An antibody Fv against an SgcJ/EcaC family oxidoreductase

The starting design is an antibody Fv that rests both its heavy chain (HC) and light chain (LC) on an SgcJ/EcaC family oxidoreductase from Sphingomonadales.

Target: MRMFSPCWAVIPAAIVFTSPCGAASTGEIASAKVRQAAAAMDAAWDRADPAAMAALFADEATIQAGPNSVLEGRAAIHAFFKRDFDTRPALLRHVSELRRVDMITPDLALVDKVVRIEQQDSEGRWEALRTFLNATIMKRVTGVWKVRAVRAHVIPN

Starting design: VH: QVQLQQSGAEVKKPGESLKISCKGSGYTFTNFYIGWVRQMPGKGLEWMGIIDPDDSDTRYSPSFQGQVTISADKSISTAYMQWSSLKASDTAMYYCARHLFTKKKKKKKKSSGDYTIWGQGTMVTVSS VL: DIQMTQSPSTLSASVGDRVTITCRASQSFIVVVAWYQQKPGKAPKLLIYQNTKLASGVPSRFSGSESGTEFTLTISSLQPDDFATYYCQQLMKYPFTFGQGTKLEIK

Folding the sequences together gives this model.
């Protein structure tokens, strides 16, 4: 079943002057920017760059994985990733698959994604060590999409 | 063919220094970490620390920080553990271990050996 | 630091029994566990790596599983050669802590 129809959108004349059939709607453009921002996390994580990781988050952002620990604020998030990257010797990669982007408002989105943390096996193949189902709130801050909240849940590989 | 060969058993007195060795063969020594594990007589396994033999970056368990020195000489594929002043409580079996997890992305080269390869152990006995 | 709490400390069983040994990680979002067998006077031998993968040459009666922060080594039908001490170790973050061990004894 098709998920998109490029010709269904009604485009207000005040917003778009060059709006041929097949042009992306305003909501589709915002959704694409949210997907791009969410995907940037894989790259920062794979580089083991705690400053780049922290920059993806809003000032007041929170991260929770499991029932007992919540990282609150960008400074805590930065410190966590700095410590995490300093204490993990193995080459890992962070692989995200976005399942859904739900635009709640023009400046607020709910993103559902599956994240695999992978390590190479003895033959050099990448295999999942841990798989998460993440609920992520994205917030537009001064024109830039930032992560506002992450809630991560372990699921079977 | 991957092997870690450790130096022989040692009998020492308190206050003496000691350096024991762990030589890797059958693989590219600088591509993998070497860890050290203590087992006191009749007790369990205790992780002591680890070294990257390529750049000598070394990490210690908090319980062993400042108690021992871990080092490596990559030119002879050998890692070391060293005490400046032995205590009777240092009496234990000491193992080295190589872990398969890699520091760099592998494309076509096979990893040699099992995920964890253990040396045969070095018994250190410290008594007056 | 990730603590590994291993249970039981001693397990008595007979040849042919199914036995289960458990390690619980004190925390962690991501944990990588190896299981080792050690016989008296010998170096530990790898059984399971990366939580569930069987090491080369290890009999298929050994298996590893995970659920949340719990990691399990199972021997489906105990053989005489399996009476030994078993350890788990987490290999994700320094320090690479061990469980305290489980001595598997003949009943």
């Amino acid at each position: 079943m098709r998920m998109f129809s490029p010709c269904w959108a009604v485009i207000p004349a005040a917003i778009v002057f060059t709006s041929p059939c097949g042009a992306a709607s305003t909501g589709e453009i915002a959704s694409a920017k949210v997907r791009q921002a969410a995907a940037a996390m894989d790259a920062a994580w794979d580089r083991a760059d705690p400053a780049a990781m922290a920059a993806l988050f809003a000032d007041e952002a929170t991260i929770q994985a499991g029932p007992n620990s919540v990282l609150e604020g960008r400074a805590a998030i930065h410190a966590f990733f700095k410590r995490d990257f300093d204490t993990r010797p193995a080459l890992l990669r962070h692989v995200s698959e976005l399942r859904r982007v739900d635009m709640i408002t023009p400046d607020l989105a709910l993103v559902d994604k599956v994240v695999r943390i992978e390590q190479q096996d003895s033959e050099g193949r990448w295999e999942a060590l841990r798989t998460f189902l993440n609920a992520t709130i994205m917030k537009r801050v001064t024109g830039v999409w930032k992560v506002r909240a992450v809630r991560a849940h372990v699921i079977p590989n | 063919q991957v092997q870690l060969q450790q130096s022989g058993a040692e009998v020492k007195k308190p206050g003496e220094s000691l350096k024991i060795s762990c030589k890797g063969s059958g693989y590219t020594f600088t591509n993998f970490y070497i860890g050290w594990v203590r087992q006191m007589p009749g007790k369990g396994l205790e992780w002591m620390g680890i070294i990257d033999p390529d750049d000598s970056d070394t990490r210690y368990s908090p319980s062993f920080q400042g108690q021992v020195t871990i080092s490596a000489d990559k030119s002879i594929s050998t890692a070391y553990m060293q005490w400046s002043s032995l205590k009777a409580s240092d009496t234990a079996m000491y193992y080295c271990a190589r872990h398969l997890f890699t520091k760099k992305k592998k494309k076509k080269k096979k990893s040699s050996g099992d995920y964890t390869i253990w040396g045969q152990g070095t018994m250190v006995t410290v008594s007056s | 630091d990730i603590q590994m709490t291993q249970s039981p400390s001693t397990l008595s069983a007979s040849v042919g029994d199914r036995v289960t040994i458990t390690c619980r990680a004190s925390q962690s979002f991501i944990v990588v566990v190896a299981w080792y067998q050690q016989k008296p006077g010998k170096a530990p031998k790898l059984l399971i790596y990366q939580n569930t993968k069987l090491a080369s040459g290890v009999p298929s009666r050994f298996s590893g599983s995970e659920s949340g922060t719990e990691f399990t080594l199972t021997i489906s039908s105990l053989q005489p050669d399996d009476f030994a001490t078993y350890y788990c170790q987490q290999l994700m973050k320094y320090p690479f802590t061990f469980g305290q061990g489980t001595k598997l004894e003949i009943k």

Numbering is sequential along each chain, not by an antibody scheme. Mutations are always in the binder; residues without HC or LC belong to the target. All structures and outcomes here are computed predictions, not laboratory measurements.

HC Tyr33, HC Phe101, LC Tyr94 and LC Phe96 surround Pro89. The first LC loop covers a largely hydrophobic patch formed by Ala65, Ile117, Leu129 and Phe132, while the third HC loop reaches Ser122. Salt bridges engage Asp84, Glu127 and Arg130.

Trial 1 combines LC V31S and K93Q. The valine grazes Arg130; the lysine pairs with Asp84 and touches Thr87. Together, the mutations greatly hurt predicted binding. No reliable pose emerges, so the lost salt bridge is only a possible cause.

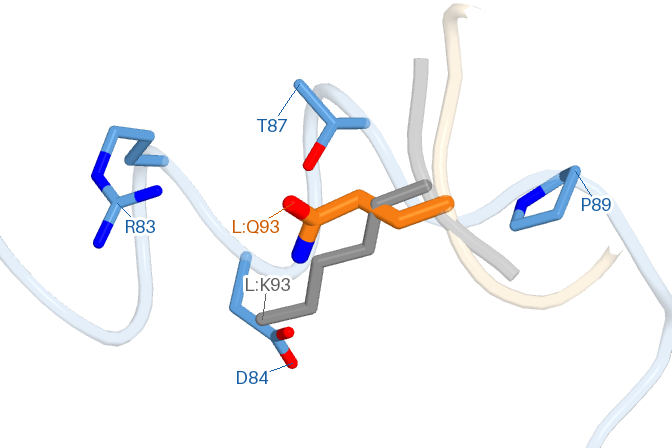
LC K93Q near Asp84 and Thr87, with the old side chain gray, the new one orange and target residues blue. Dashes in these pictures mark polar contacts in a single prediction; the discussion ignores those that don't recur across predictions.

Trial 2 makes HC D114R, at a residue without stable contacts, and LC F29L, at a ring lying against Ala65 and Phe132. Bearing both, the binder is predicted to bind more strongly and becomes the working design. The arginine hydrogen-bonds to Ser122, while the leucine keeps the ring's partners and adds a backbone hydrogen bond to Arg130. Either could explain the gain.

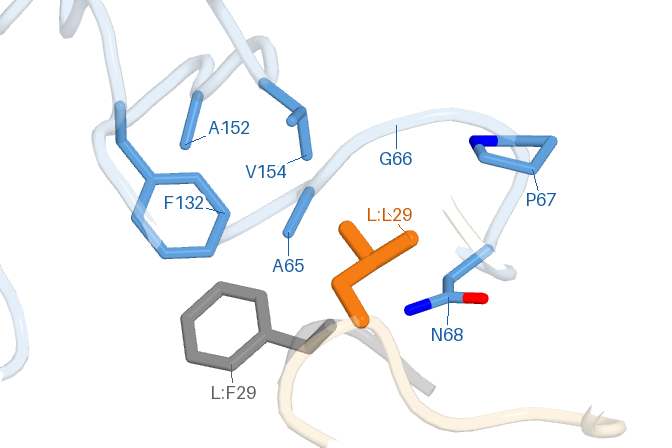
LC F29L near Ala65 and Phe132.

Trial 3 introduces HC K104H and R114S with LC N51W and Y94T. The old residues, respectively, brush Leu91, bond to Ser122, brush Arg130, and hold Thr87 and Pro89. The variant's modelled binding falls far below the working design's. Without a dependable pose, the cause stays unresolved.

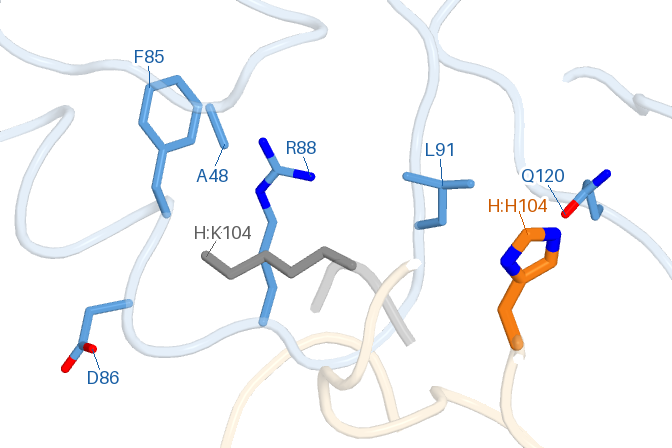
HC K104H laid onto the earlier pose, near Arg88 and Leu91.

Trial 4 tests HC K109S and G113N, where neither original residue steadily touches the target. The pair hurts predicted binding. The serine only skims Ser122 and Glu123 and the asparagine finds no partner, so the contacts explain little.

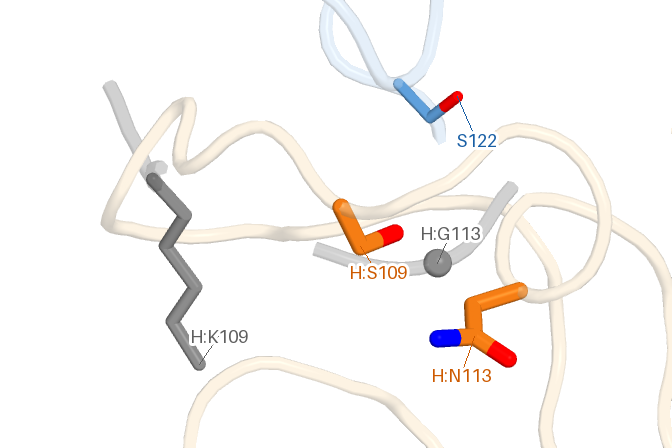
HC K109S and G113N near Ser122, with the old binder laid onto the new pose.

Trial 5 makes HC R114N, Y115R and T116I with LC L29F. The old arginine bonds to Ser122 and the leucine meets Ala65, Arg130 and Phe132; the other two lack stable contacts. So changed, the binder is expected to bind much less strongly. HC Arg115 pairs with Glu127, but the hydrogen bonds to Ser122 and Arg130 disappear, perhaps outweighing that gain.

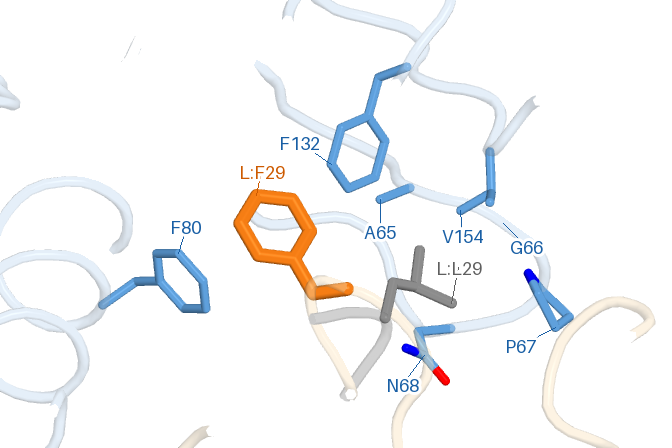
LC L29F near Ala65, Phe80 and Phe132.

Trial 6 combines HC R59L and R114K with LC I30F and K53S. The arginines bond to the Asp86 backbone and Ser122, the isoleucine nestles among Ile117, Leu129, Arg130 and Phe132, and the lysine pairs with Glu127. In predicted binding, the variant badly underperforms the working design. It has no reliable pose; lost polar contacts and crowding are both plausible causes.

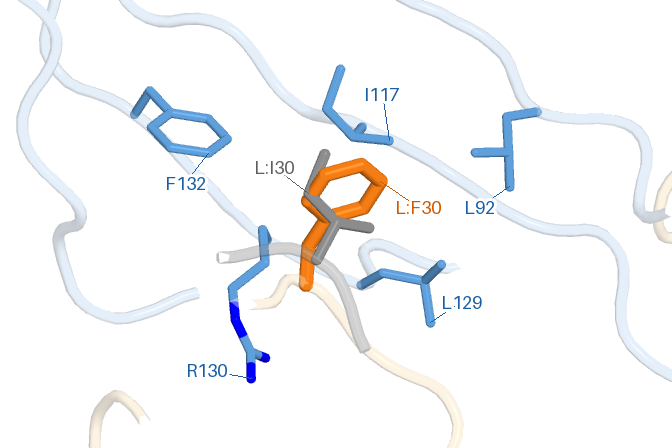
LC I30F laid onto the earlier pose, near Ile117, Leu129 and Phe132.

Trial 7 takes HC G113N alone, replacing a glycine with no steady partner. This hurts computed binding. The asparagine stays unengaged, while LC Ile30 leaves Leu129 and LC Val31 gains a backbone hydrogen bond to Arg130. Glycine's flexibility may help in this version of the loop.

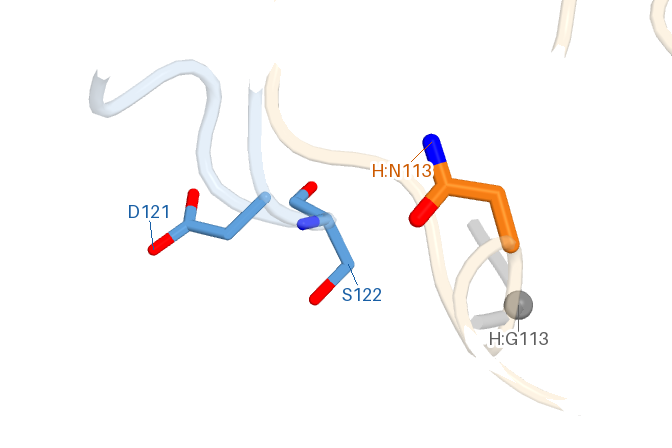
HC G113N near Asp121 and Ser122, with the old binder laid onto the new pose.

Trial 8 pairs HC T102V with LC I30F. The threonine shares a backbone hydrogen bond with Leu91, and the isoleucine occupies the hydrophobic patch. With these mutations, the binder is predicted to bind far more weakly and cannot be placed with confidence. As in trial 6, the ring may be too bulky, though neither trial isolates it.

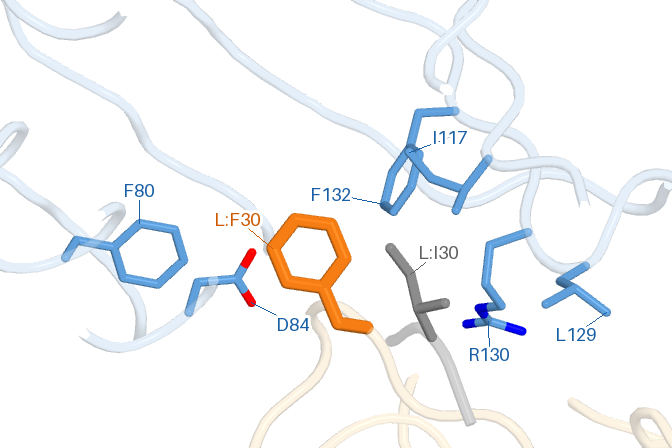
LC I30F near Ile117, Arg130 and Phe132.

Trial 9 makes HC H99Y, K109S and G113N, all at residues without stable contacts, and LC K93N, at the lysine paired with Asp84. The variant's predicted binding outperforms the working design's, and all four mutations carry forward. LC Asn93 hydrogen-bonds to Thr87 and to the side chain and backbone of Asp84, while HC Arg114 gains a salt bridge with Glu127. Since K109S and G113N were unfavorable in trial 4, the gain appears to need K93N, H99Y or both. The short amide's bonds offer the likelier explanation, as HC Tyr99 has no steady partner.

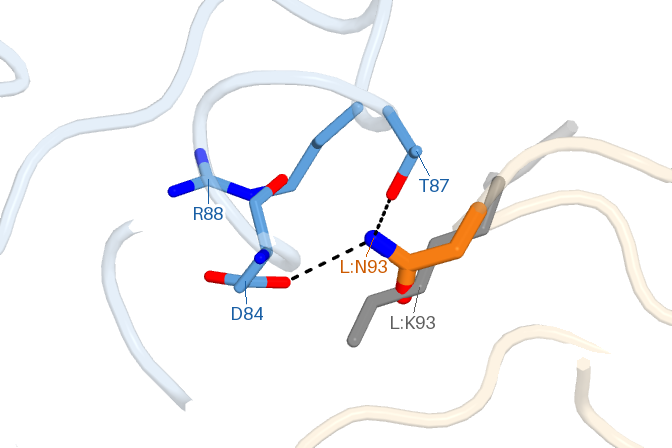
LC K93N near Asp84, Thr87 and Arg88.

Trial 10 tests HC K103Y, at a lysine now resting on Pro89. The mutation hurts modelled binding. The tyrosine lies against Ser122 instead, suggesting that this position serves better beside Pro89.

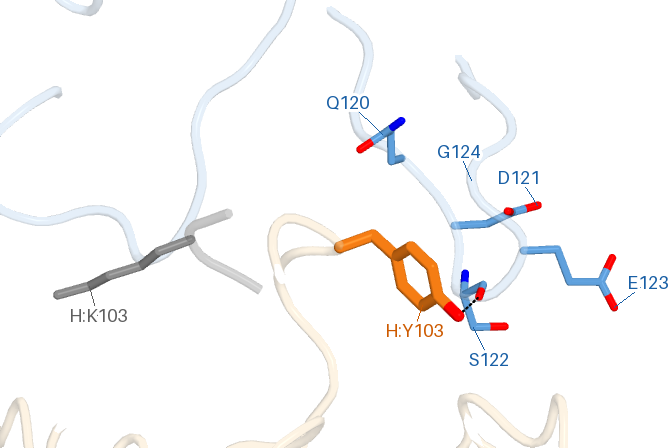
HC K103Y near Ser122 and Glu123, with the old binder laid onto the new pose.

Trial 11 combines HC T102Q with LC I30R, V31T and N93L. The threonine now lacks stable contacts, the isoleucine touches Ile117, the valine grazes Arg130, and the asparagine bonds to Asp84 and Thr87. Bearing all four, the binder is expected to bind much less strongly. No dependable pose results, but charge in the hydrophobic patch and loss of the amide are reasonable suspects.

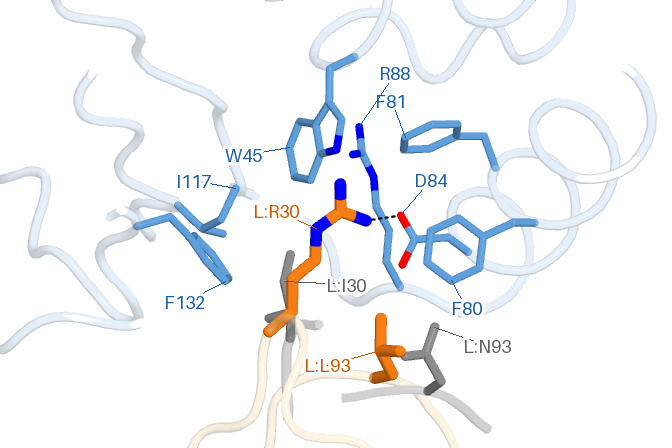
LC I30R and N93L near Asp84, Ile117 and Phe132.

Trial 12 makes HC Y33S, R59T and K104D with LC Y94F. Both tyrosines touch Pro89, LC Tyr94 also holds Thr87, the arginine bonds to Asp86, and the lysine is unengaged. The variant's computed binding trails the working design's. The pose shifts, and although LC Phe94 keeps its partners, none of the new HC residues makes a steady contact. Losing their hold on Pro89 and Asp86 probably contributes.

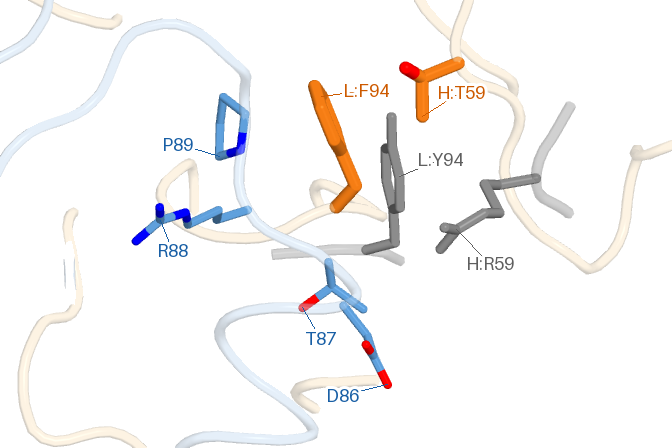
LC Y94F and HC R59T near Asp86, Thr87 and Pro89.

Trial 13 isolates LC Y94F, at the ring against Thr87 and Pro89. It neither appreciably helps nor hurts predicted binding, and the tyrosine stays. Phenylalanine preserves the packing and the backbone hydrogen bond to Thr87, so the hydroxyl seems dispensable. This points to the HC mutations as the problem in trial 12.

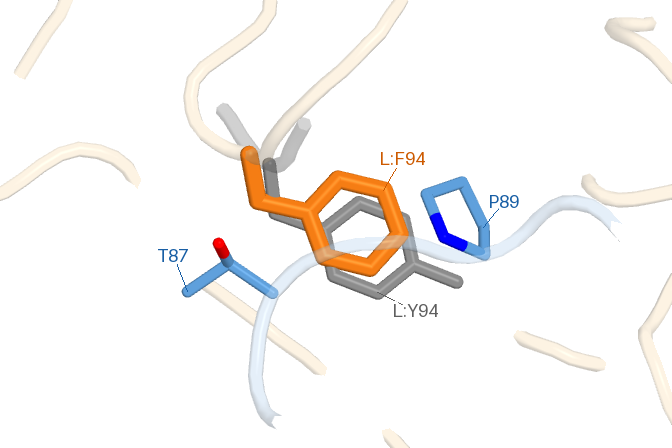
LC Y94F near Thr87 and Pro89.

Trial 14 makes LC I30L, where the isoleucine touches Ile117. With leucine, the binder is predicted to bind more strongly and becomes the working design. The new side chain reaches Arg130 and Phe132 as well. Elsewhere, the third HC loop gains backbone bonds to Ser122 and Gly124, while LC Lys53 loses Glu127. Moving the branch point outward probably improves the fit without adding bulk.

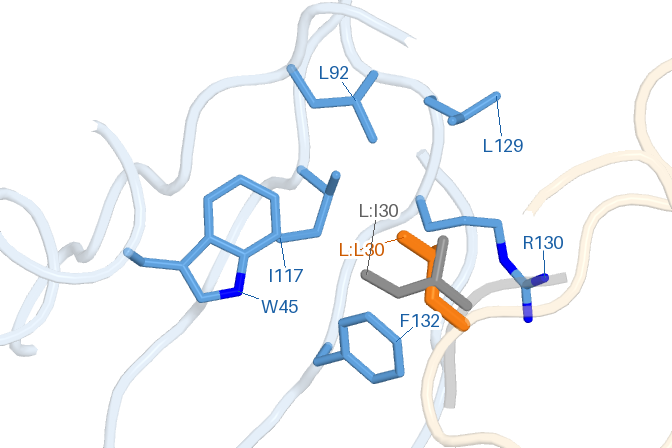
LC I30L near Ile117, Arg130 and Phe132.

Trial 15 tests HC F101K, at a ring now lying on Asp121 and Ser122. The variant underperforms the working design in modelled binding. Lysine finds no stable partner, and other HC contacts with Arg88, Pro89 and Ala90 are lost, suggesting that the ring also braces the loop.

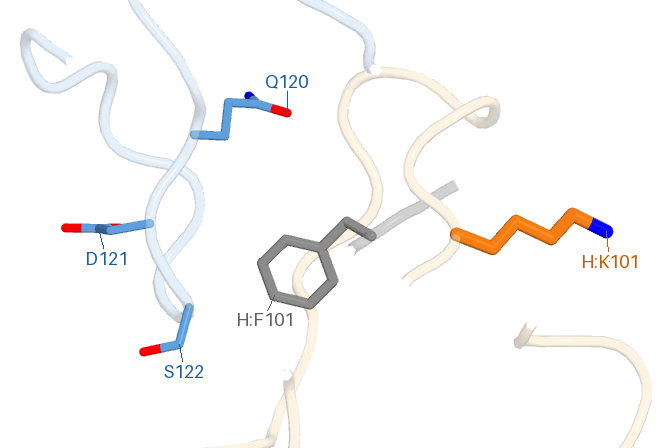
HC F101K near Gln120, Asp121 and Ser122.

Trial 16 makes HC K103I. The lysine now hydrogen-bonds to the Arg88 backbone and stretches along Pro89, Ala90 and Leu91. The change hurts predicted binding. Isoleucine merely brushes Leu91; like tyrosine earlier, it apparently cannot replace a long, flexible chain ending in an amine.

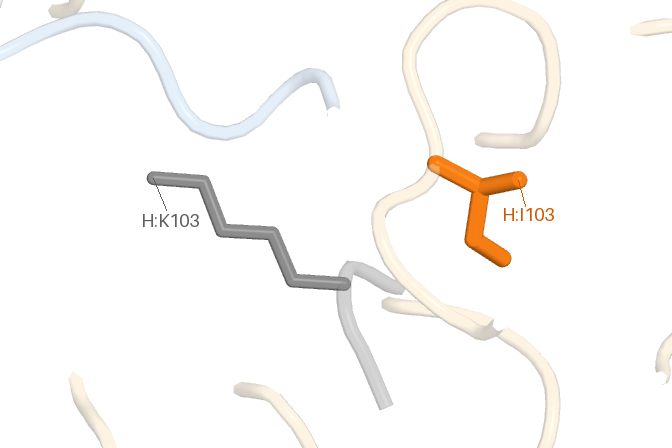
HC K103I, with the old binder laid onto the new pose and no target residue close enough to draw.

Trial 17 pairs HC F32H, at a ring without stable contacts, with LC N51D, at an asparagine grazing Arg130. Bearing both, the binder is expected to bind more strongly, and both are kept. The aspartate forms a salt bridge with Arg130, while HC Asn113 and HC Arg114 engage Gln119. Charge pairing is the likely reason, though the unengaged histidine may act indirectly.

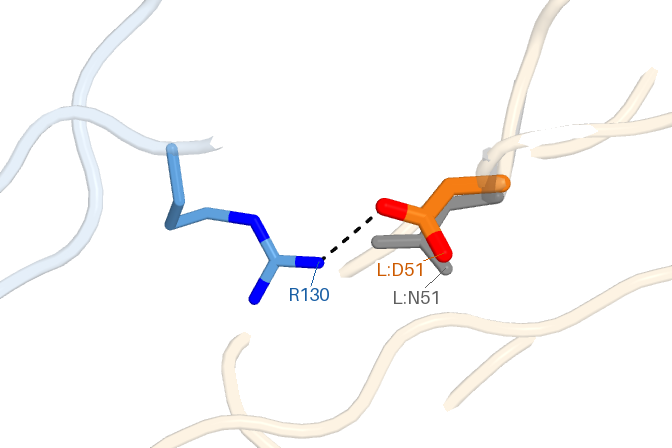
LC N51D near Arg130.

The best design carries HC F32H, H99Y, K109S, G113N and D114R with LC F29L, I30L, N51D and K93N. Its interface is confidently modelled, and its predicted binding far exceeds that of the start.

Final design: VH: QVQLQQSGAEVKKPGESLKISCKGSGYTFTNHYIGWVRQMPGKGLEWMGIIDPDDSDTRYSPSFQGQVTISADKSISTAYMQWSSLKASDTAMYYCARYLFTKKKKKKSKSSNRYTIWGQGTMVTVSS VL: DIQMTQSPSTLSASVGDRVTITCRASQSLLVVVAWYQQKPGKAPKLLIYQDTKLASGVPSRFSGSESGTEFTLTISSLQPDDFATYYCQQLMNYPFTFGQGTKLEIK

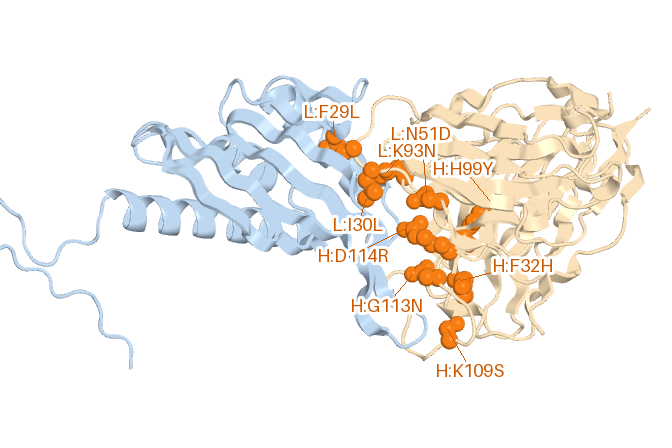
The final complex, with the target pale blue, the binder pale orange and side chains that differ from the start as orange spheres.

Against this target, the predictions favor medium-sized aliphatic side chains on the hydrophobic patch: LC Leu30 against Ile117, and LC Leu29, which ends up against Ile63, Leu71 and Phe80. Around Pro89 they favor rings at HC 33, LC 94 and LC 96, together with the long side chain of HC Lys103. Along Gln119 to Ser122 they favor HC Phe101 and probably HC Arg114. The preferred polar partners appear to be LC Asn93 for Asp84 and Thr87, HC Arg59 for the Asp86 backbone, and acids at LC 51 and 66 for Arg130. They disfavor lysine at HC 101 and tyrosine or isoleucine at HC 103. Less certainly, because the evidence comes from combined mutations, they warn against a ring or positive charge at LC 30 and against removing several established contacts at once.